How does a binder grip a surface where the nonpolar side chains are mostly small and have charged neighbours? This site on a YlxR domain-containing protein from Actinomycetes mixes alanines, prolines and cysteines with an aspartate and arginines. A partner has to cover shallow patches without burying a charge that has nothing to pair with. Here the partner is a 112-residue nanobody. All structures and binding outcomes below are computed, and none has been tested by experiment.

Target sequence: MAGPTRTCVGCRSRVPASDLLRFVAVGSEGDLRLQPDPSRRLPGRGAHLHPDPACFAQAERRRAFGRALRLTGVADTGLLAEHIRAVSVPRGTTDDGAVSAPSMSSKVGRPR

Starting nanobody: EVQLVESGGGLVQAGGSLRLSCVASGITVENYFLAWYRQPPGNERDWVATIHGRMIVYADSVKGRFTVSRDNAKNTLYLQMNSLEPEDTATYYCWDRKNKIWGQGTLVTVSS

Predicted complex (target, then binder):
């Protein structure tokens, strides 16, 4: 009863905002991209989506991202897609994707 | 309190069919946001399909071959897999997005 509700741009259900991933458009013409905002701290017009590949796919098919964020061009959805994939898949590493351990040790995989 | 238990996995020849079950407790499958994922040996979990209300969405790799359904009386989610390919070999998991609960998985092996 408390807490705000928002509409998922994929499935269009109205649910508590805490169930949804907020995202915003960042960048400028020719370099516009959708930025995940899990902490809801980024400025600007935001939109919301269940962090589930189905809702992402529905939003893409319906071209809902541009409409929800009032974009005049095409935005790169790669960061949003990868974020959704990451939160949906258990990690196999010791440090579940958090900031790397001290830089004094060598690591296989993503550099800092 | 929420539990998901997958079953129905096994060894099947390419081109064959198999039906997986996910029995839920602590939630009802009728109205919940549920998904099937699979984890091929040595790889990350990949999304297979999602059901949320009347929305059913499939990953492109299984569309047309796999069907999700539910039996509300048995509180069970099903994944009917037809025309199986060796690439479908994986441990299949049921996922409850709201409570962030995975089942323990059921192994499907598709031999060529």

Numbering runs sequentially along each chain and follows no antibody scheme. Substitutions are always in the binder.

In the starting model, the binder's Phe33 (CDR1) and Arg97 (CDR3) meet the target around Asp52. CDR2 lies against target Cys11 and the helix bearing Ala54 and Gln58. From the framework, Trp47 covers target Pro53 and Ala54, while Arg45 and Trp102 reach target Pro90.

## Variant 1: CDR2

M55R/V57A is predicted to bind far worse than the starting design. Before the change, binder Met55 rests on target Cys11 and Gln58, and binder Val57 on target Ala54 and Gln58. Afterwards the model cannot place the nanobody reliably. Adding a charge while shrinking its neighbour may spoil this nonpolar cover.

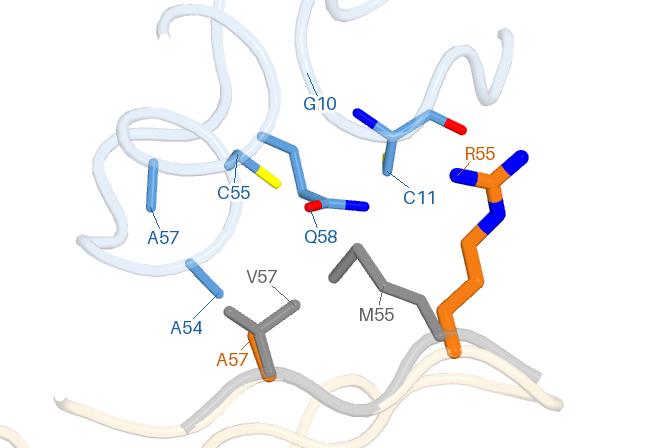
M55R/V57A laid onto the earlier pose near target Cys11, Ala54 and Gln58, with old side chains gray, new ones orange and target residues blue. These views use one predicted model apiece and draw its polar contacts as dashes; a bond that most other predictions lack is treated as absent in the text.

## Variant 2: CDR1 and CDR2

With A35P/M55I, computed binding goes down sharply, and no dependable pose emerges. Binder Ala35 has no steady target contact, but proline could distort the backbone there. Branched isoleucine may also fail to reach target Cys11 and Gln58 as flexible methionine does. Either could be responsible.

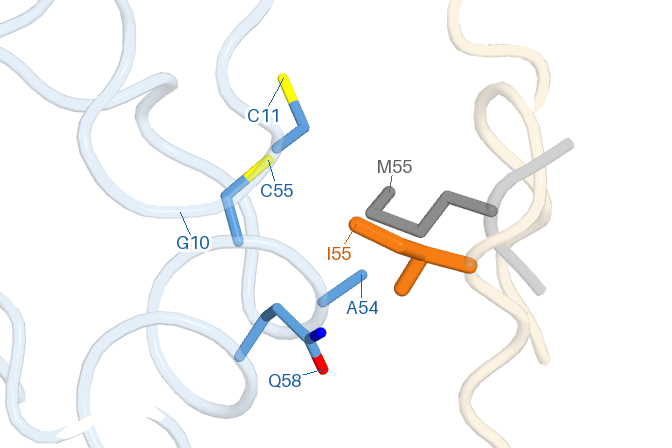
M55I near target Cys11, Ala54 and Gln58.

## Variant 3: CDR1 and CDR2

A35S/T50K/V57A is expected to hurt badly. Binder Thr50 originally hydrogen-bonds to target Asp52 and sits against Ala54. Lysine complements aspartate in charge but may be too long for that space. With binder Val57 also trimmed, Ala35 made polar and the docking now uncertain, the cause stays open.

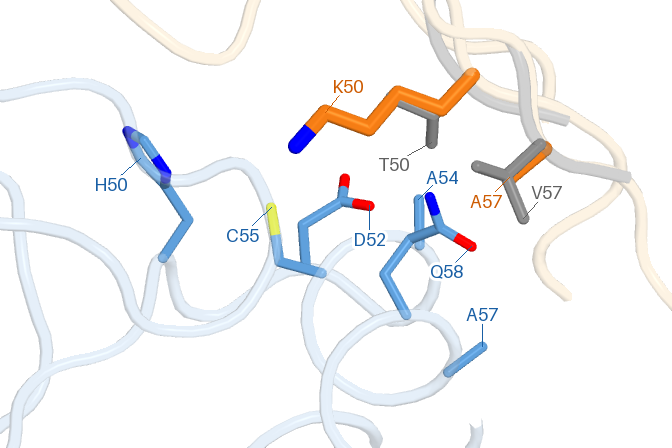
T50K/V57A laid onto the earlier pose near target Asp52, Ala54 and Gln58.

## Variant 4: all three CDRs

The predicted effect of F33Y/T50S/R97S is strongly negative. All three original residues touch target Asp52. Binder Phe33 also covers target His50 and Cys55, and binder Arg97 combines a salt bridge to Asp52 with a hydrogen bond to the target's Pro51 backbone. Serine cannot replace that charge, which may contribute to the lack of a credible pose.

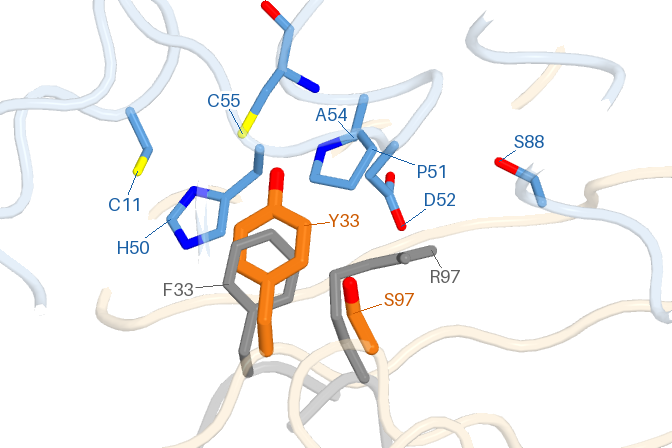
F33Y/R97S near target His50, Pro51, Asp52 and Cys55.

## Variant 5: CDR2

A59G is predicted to be harmless, with no real gain. The pose shifts, but neither alanine nor glycine here touches the target steadily. The starting design remains the best so far.

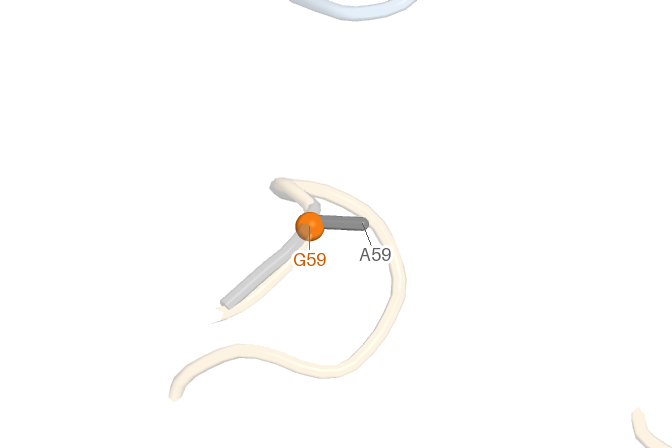
A59G with the old binder laid onto the new pose and no target residue close enough to draw.

## Variant 6: CDR2

V57L alone is predicted to be very harmful. Binder Val57 fits against target Ala54 and Gln58, whereas leucine yields no trustworthy complex. Both are nonpolar, so the extra length or different branching is the likely problem.

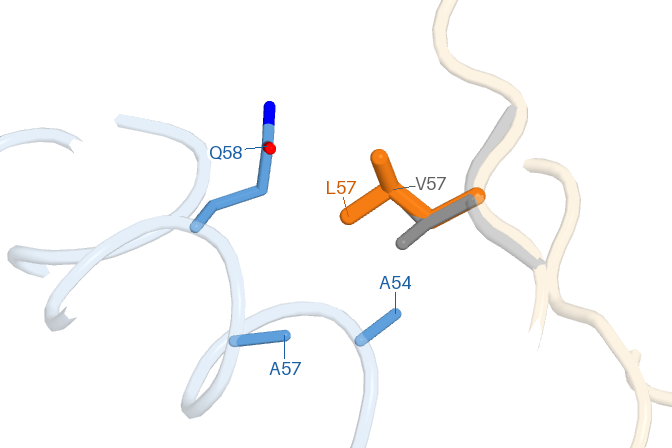
V57L laid onto the earlier pose near target Ala54, Ala57 and Gln58.

## Variant 7: all three CDRs

F33I/H52S/R97Y sends computed binding down steeply. It removes the ring covering target His50, Asp52 and Cys55, shortens the residue touching target Cys11, and takes away the charge paired with target Asp52. The model finds no convincing arrangement, and these losses cannot be weighed separately.

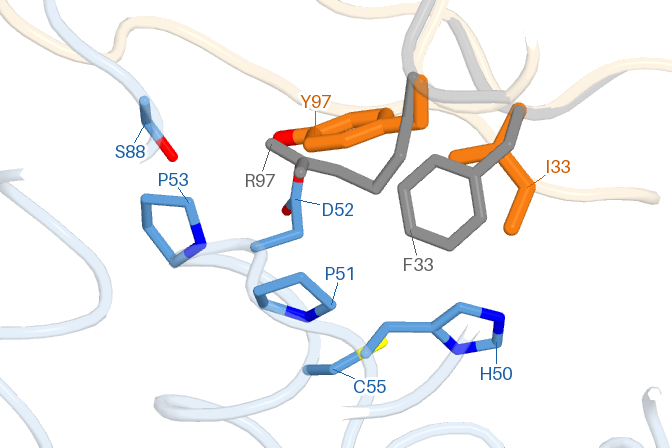
F33I/R97Y laid onto the earlier pose near target His50, Pro51, Asp52 and Cys55.

## Variant 8: CDR2

Y58H is predicted to be helpful and becomes the best design so far. Neither side chain makes steady target contact. The pose shifts, and binder Thr50 even loses its hydrogen bond to target Asp52, so the contacts do not explain the gain.

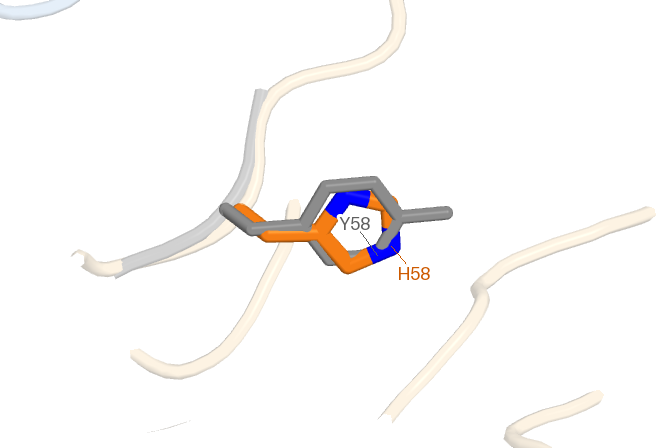
Y58H with the old binder laid onto the new pose and no target residue close enough to draw.

## Variant 9: CDR2

Added to the Y58H design, V57R is expected to hurt greatly. Valine's packing on target Ala54 and Gln58 gives way to an unsettled pose. Arginine brings positive charge toward target Arg61, but neutral leucine fares badly too, so poor fit is the simpler inference.

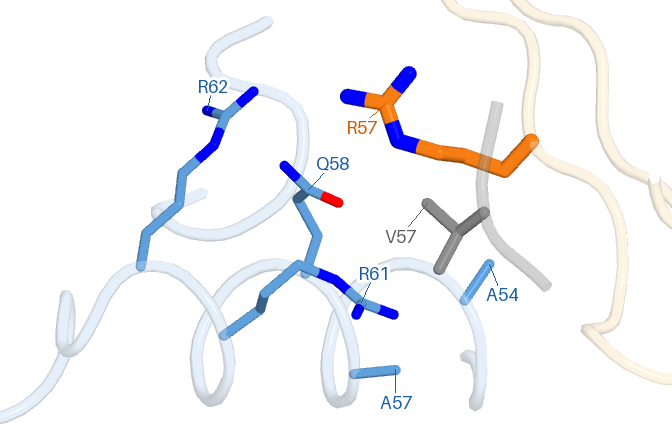
V57R near target Ala54, Gln58, Arg61 and Arg62.

## Variant 10: CDR1

F33N leaves computed binding about level and is not kept. The ring's contacts with target His50, Asp52 and Cys55 shrink to a glancing touch on Asp52. As the pose moves, binder His52 and Met55 leave target Cys11, and His52 loses a hydrogen bond to target Ser13. The contacts do not show why this costs so little, but a ring at 33 appears dispensable here.

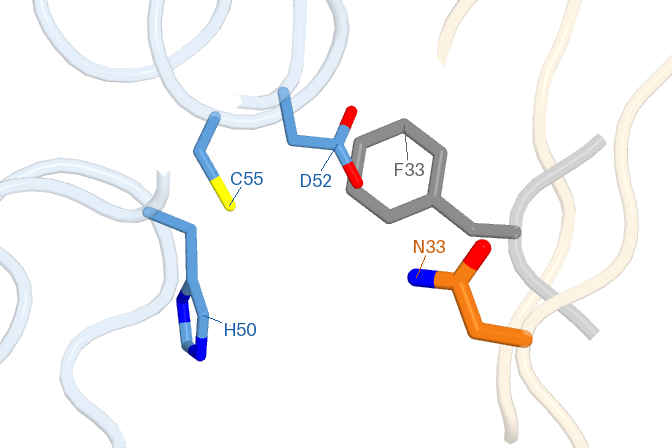
F33N near target His50, Asp52 and Cys55.

## Variant 11: all three CDRs

For F33P/H52I/W95V, the predicted effect is large and negative. Binder Pro33 has no steady contact, and Val95 lacks tryptophan's contact with target Pro90. Binder Ile52 only grazes target Asp52 and Cys55, where histidine engaged Cys11 and Ser13. Binder Arg97 trades packing on target Pro51 for Ser88. Thinning several contacts at once may be too much.

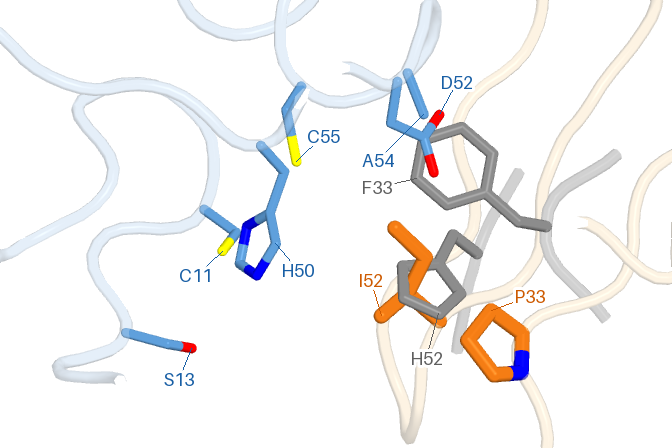
F33P/H52I near target Cys11, Ser13, His50, Asp52 and Cys55.

## Variant 12: CDR2 and CDR3

T50G/R97W is predicted to bind much worse. Binder Gly50 hardly reaches target Ala54. Binder Trp97 lies against target Asp52, Pro53 and Ser88, but without arginine's salt bridge or its hydrogen bond to Pro51. Binder Phe33 also slips off target Asp52 and Cys55. The new packing apparently cannot offset these losses.

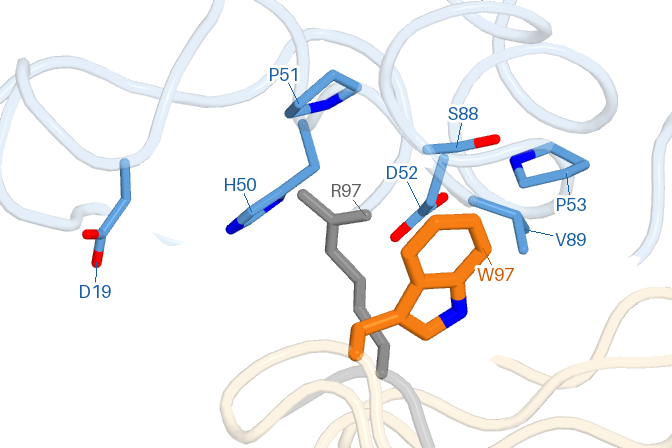
R97W near target Pro51, Asp52, Pro53 and Ser88.

## Variant 13: CDR1 and CDR2

Y32E/G53A makes little difference to predicted binding. The pose shifts, but neither position holds a target contact before or after. The Y58H design stays the best so far.

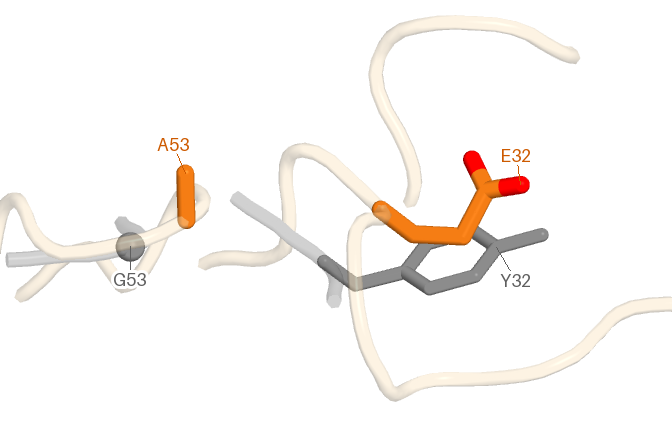
Y32E/G53A, with no target residue close enough to draw.

## Variant 14: CDR1 and CDR2

Computed binding goes up with F33W/H52T/A59G, and all three are carried forward. Binder Trp33 still covers target His50, Asp52 and Cys55, and its indole NH can supply the new hydrogen bond to Asp52. Binder Thr52 gives up histidine's contacts with target Cys11 and Ser13, while binder Arg54 now bonds to Ser13.

In the shifted pose, binder Gly59 brushes target Arg61, which gains a salt bridge from binder Asp60 and a hydrogen bond from the binder's His58 backbone. These polar contacts plausibly outweigh lost packing on target Gln58 and Pro51, though no single substitution can be credited.

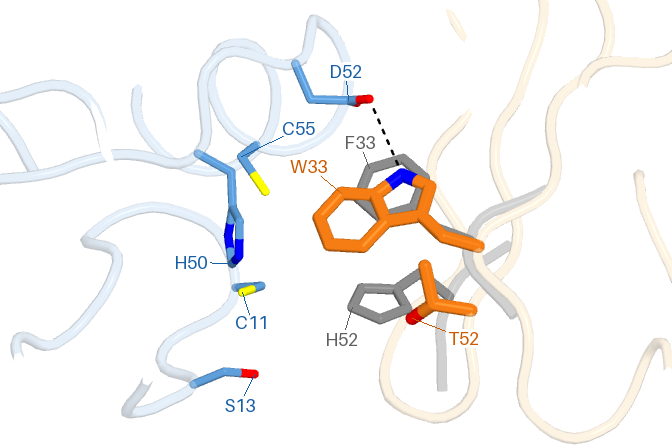
F33W/H52T near target Cys11, Ser13, His50, Asp52 and Cys55.

## Variant 15: CDR1 and CDR2

Y32R/G53A is expected to help, giving a new best design so far. The pose moves again, yet neither position touches the target steadily, so direct contacts offer no explanation. Variant 13 shares G53A, but differs both at position 32 and in its parent, so the gain cannot be pinned on arginine.

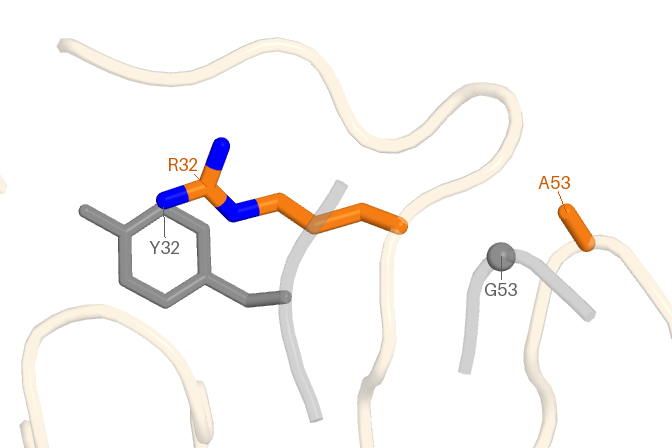
Y32R/G53A, with no target residue close enough to draw.

## Variant 16: CDR1 and CDR2

R32Y/W33F/R54G is predicted to be highly harmful. Binder position 32 stays out of contact, and Phe33 covers the same three target residues as tryptophan. Position 54 exchanges a faint touch on target Ser13 for one on Arg62. The damage may lie in the shifted framework, where binder Asp46 loses its salt bridge to target Arg85 and binder Trp47 leaves target Ala57.

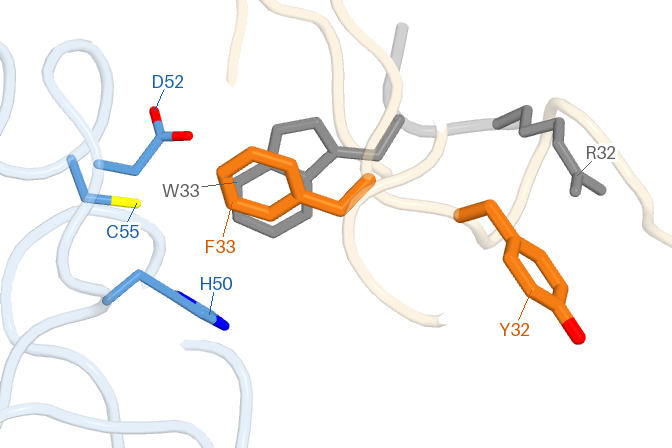
R32Y/W33F with target His50, Asp52 and Cys55.

## Variant 17: CDR2 and CDR3

With T50V/K100R, computed binding falls a long way. Binder Val50 sits on target Ala54 as threonine does, and Arg100 just reaches target Val87, where lysine had no steady contact. The pose gains packing on target Cys11, Gln58 and Pro51, and binder Lys63 moves away from the like charge of target Arg61. However, binder Val57 leaves target Ala54, and the bridge from binder Asp46 to target Arg85 breaks again. Those losses may matter more.

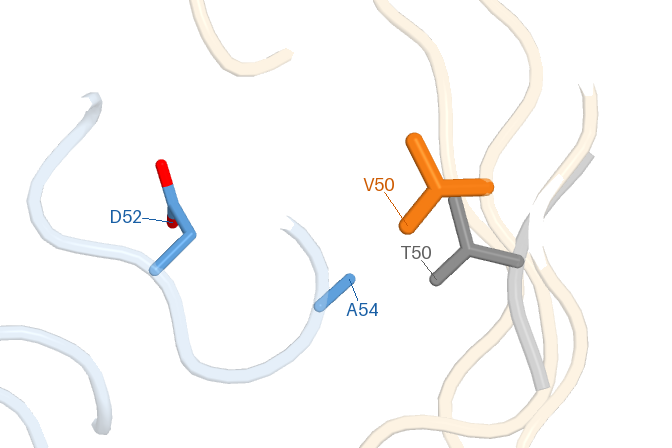
T50V near target Asp52 and Ala54.

## The resulting design

The best design overall is variant 15, carrying Y32R/F33W/H52T/G53A/Y58H/A59G. It is predicted to bind far better than the start, with a confidently modelled interface.

Final nanobody: EVQLVESGGGLVQAGGSLRLSCVASGITVENRWLAWYRQPPGNERDWVATITARMIVHGDSVKGRFTVSRDNAKNTLYLQMNSLEPEDTATYYCWDRKNKIWGQGTLVTVSS

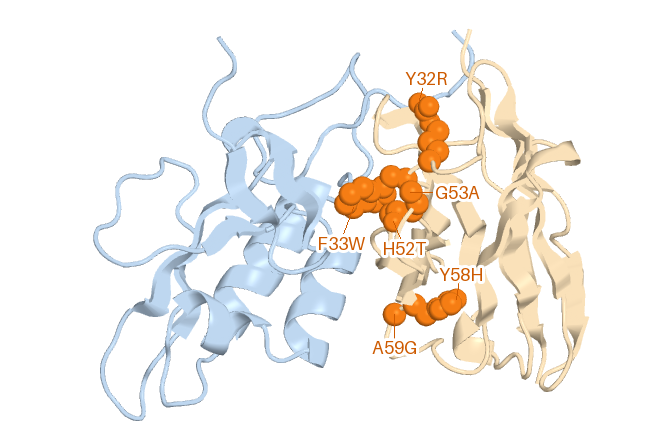
The whole final complex, with the target pale blue, the binder pale orange and side chains that differ from the start as orange spheres.

## What this target wants

The predictions favor close nonpolar cover around target Ala54, supplied by binder Trp47, Thr50, Met55 and Val57. The evidence is clearest at 57, where compact valine is preferred and both leucine and arginine are best avoided. Keeping Thr50 and Met55 looks prudent, although they were only replaced in combinations. Binder Trp33 covers target His50, Asp52 and Cys55, but asparagine was tolerated there in an earlier design. Binder Tyr37 adds packing on target Val89.

The models also favor acidic framework residues facing the target's arginines: binder Glu44 and Asp46 with Arg85, and binder Asp60 with Arg61, which also bonds to the binder's His58 backbone. Binder Lys63 remains an untested like-charge liability near Arg61. Every variant replacing binder Arg97 fares badly, but none isolates it, and it is not among the final contacts.

Finally, the predictions argue against trading the hold on target Ala54 and Arg85 for extra packing elsewhere. Binder positions without direct contact, such as 32, 53 and the side chain at 58, also deserve attention, since changes there can shift the pose and improve computed binding.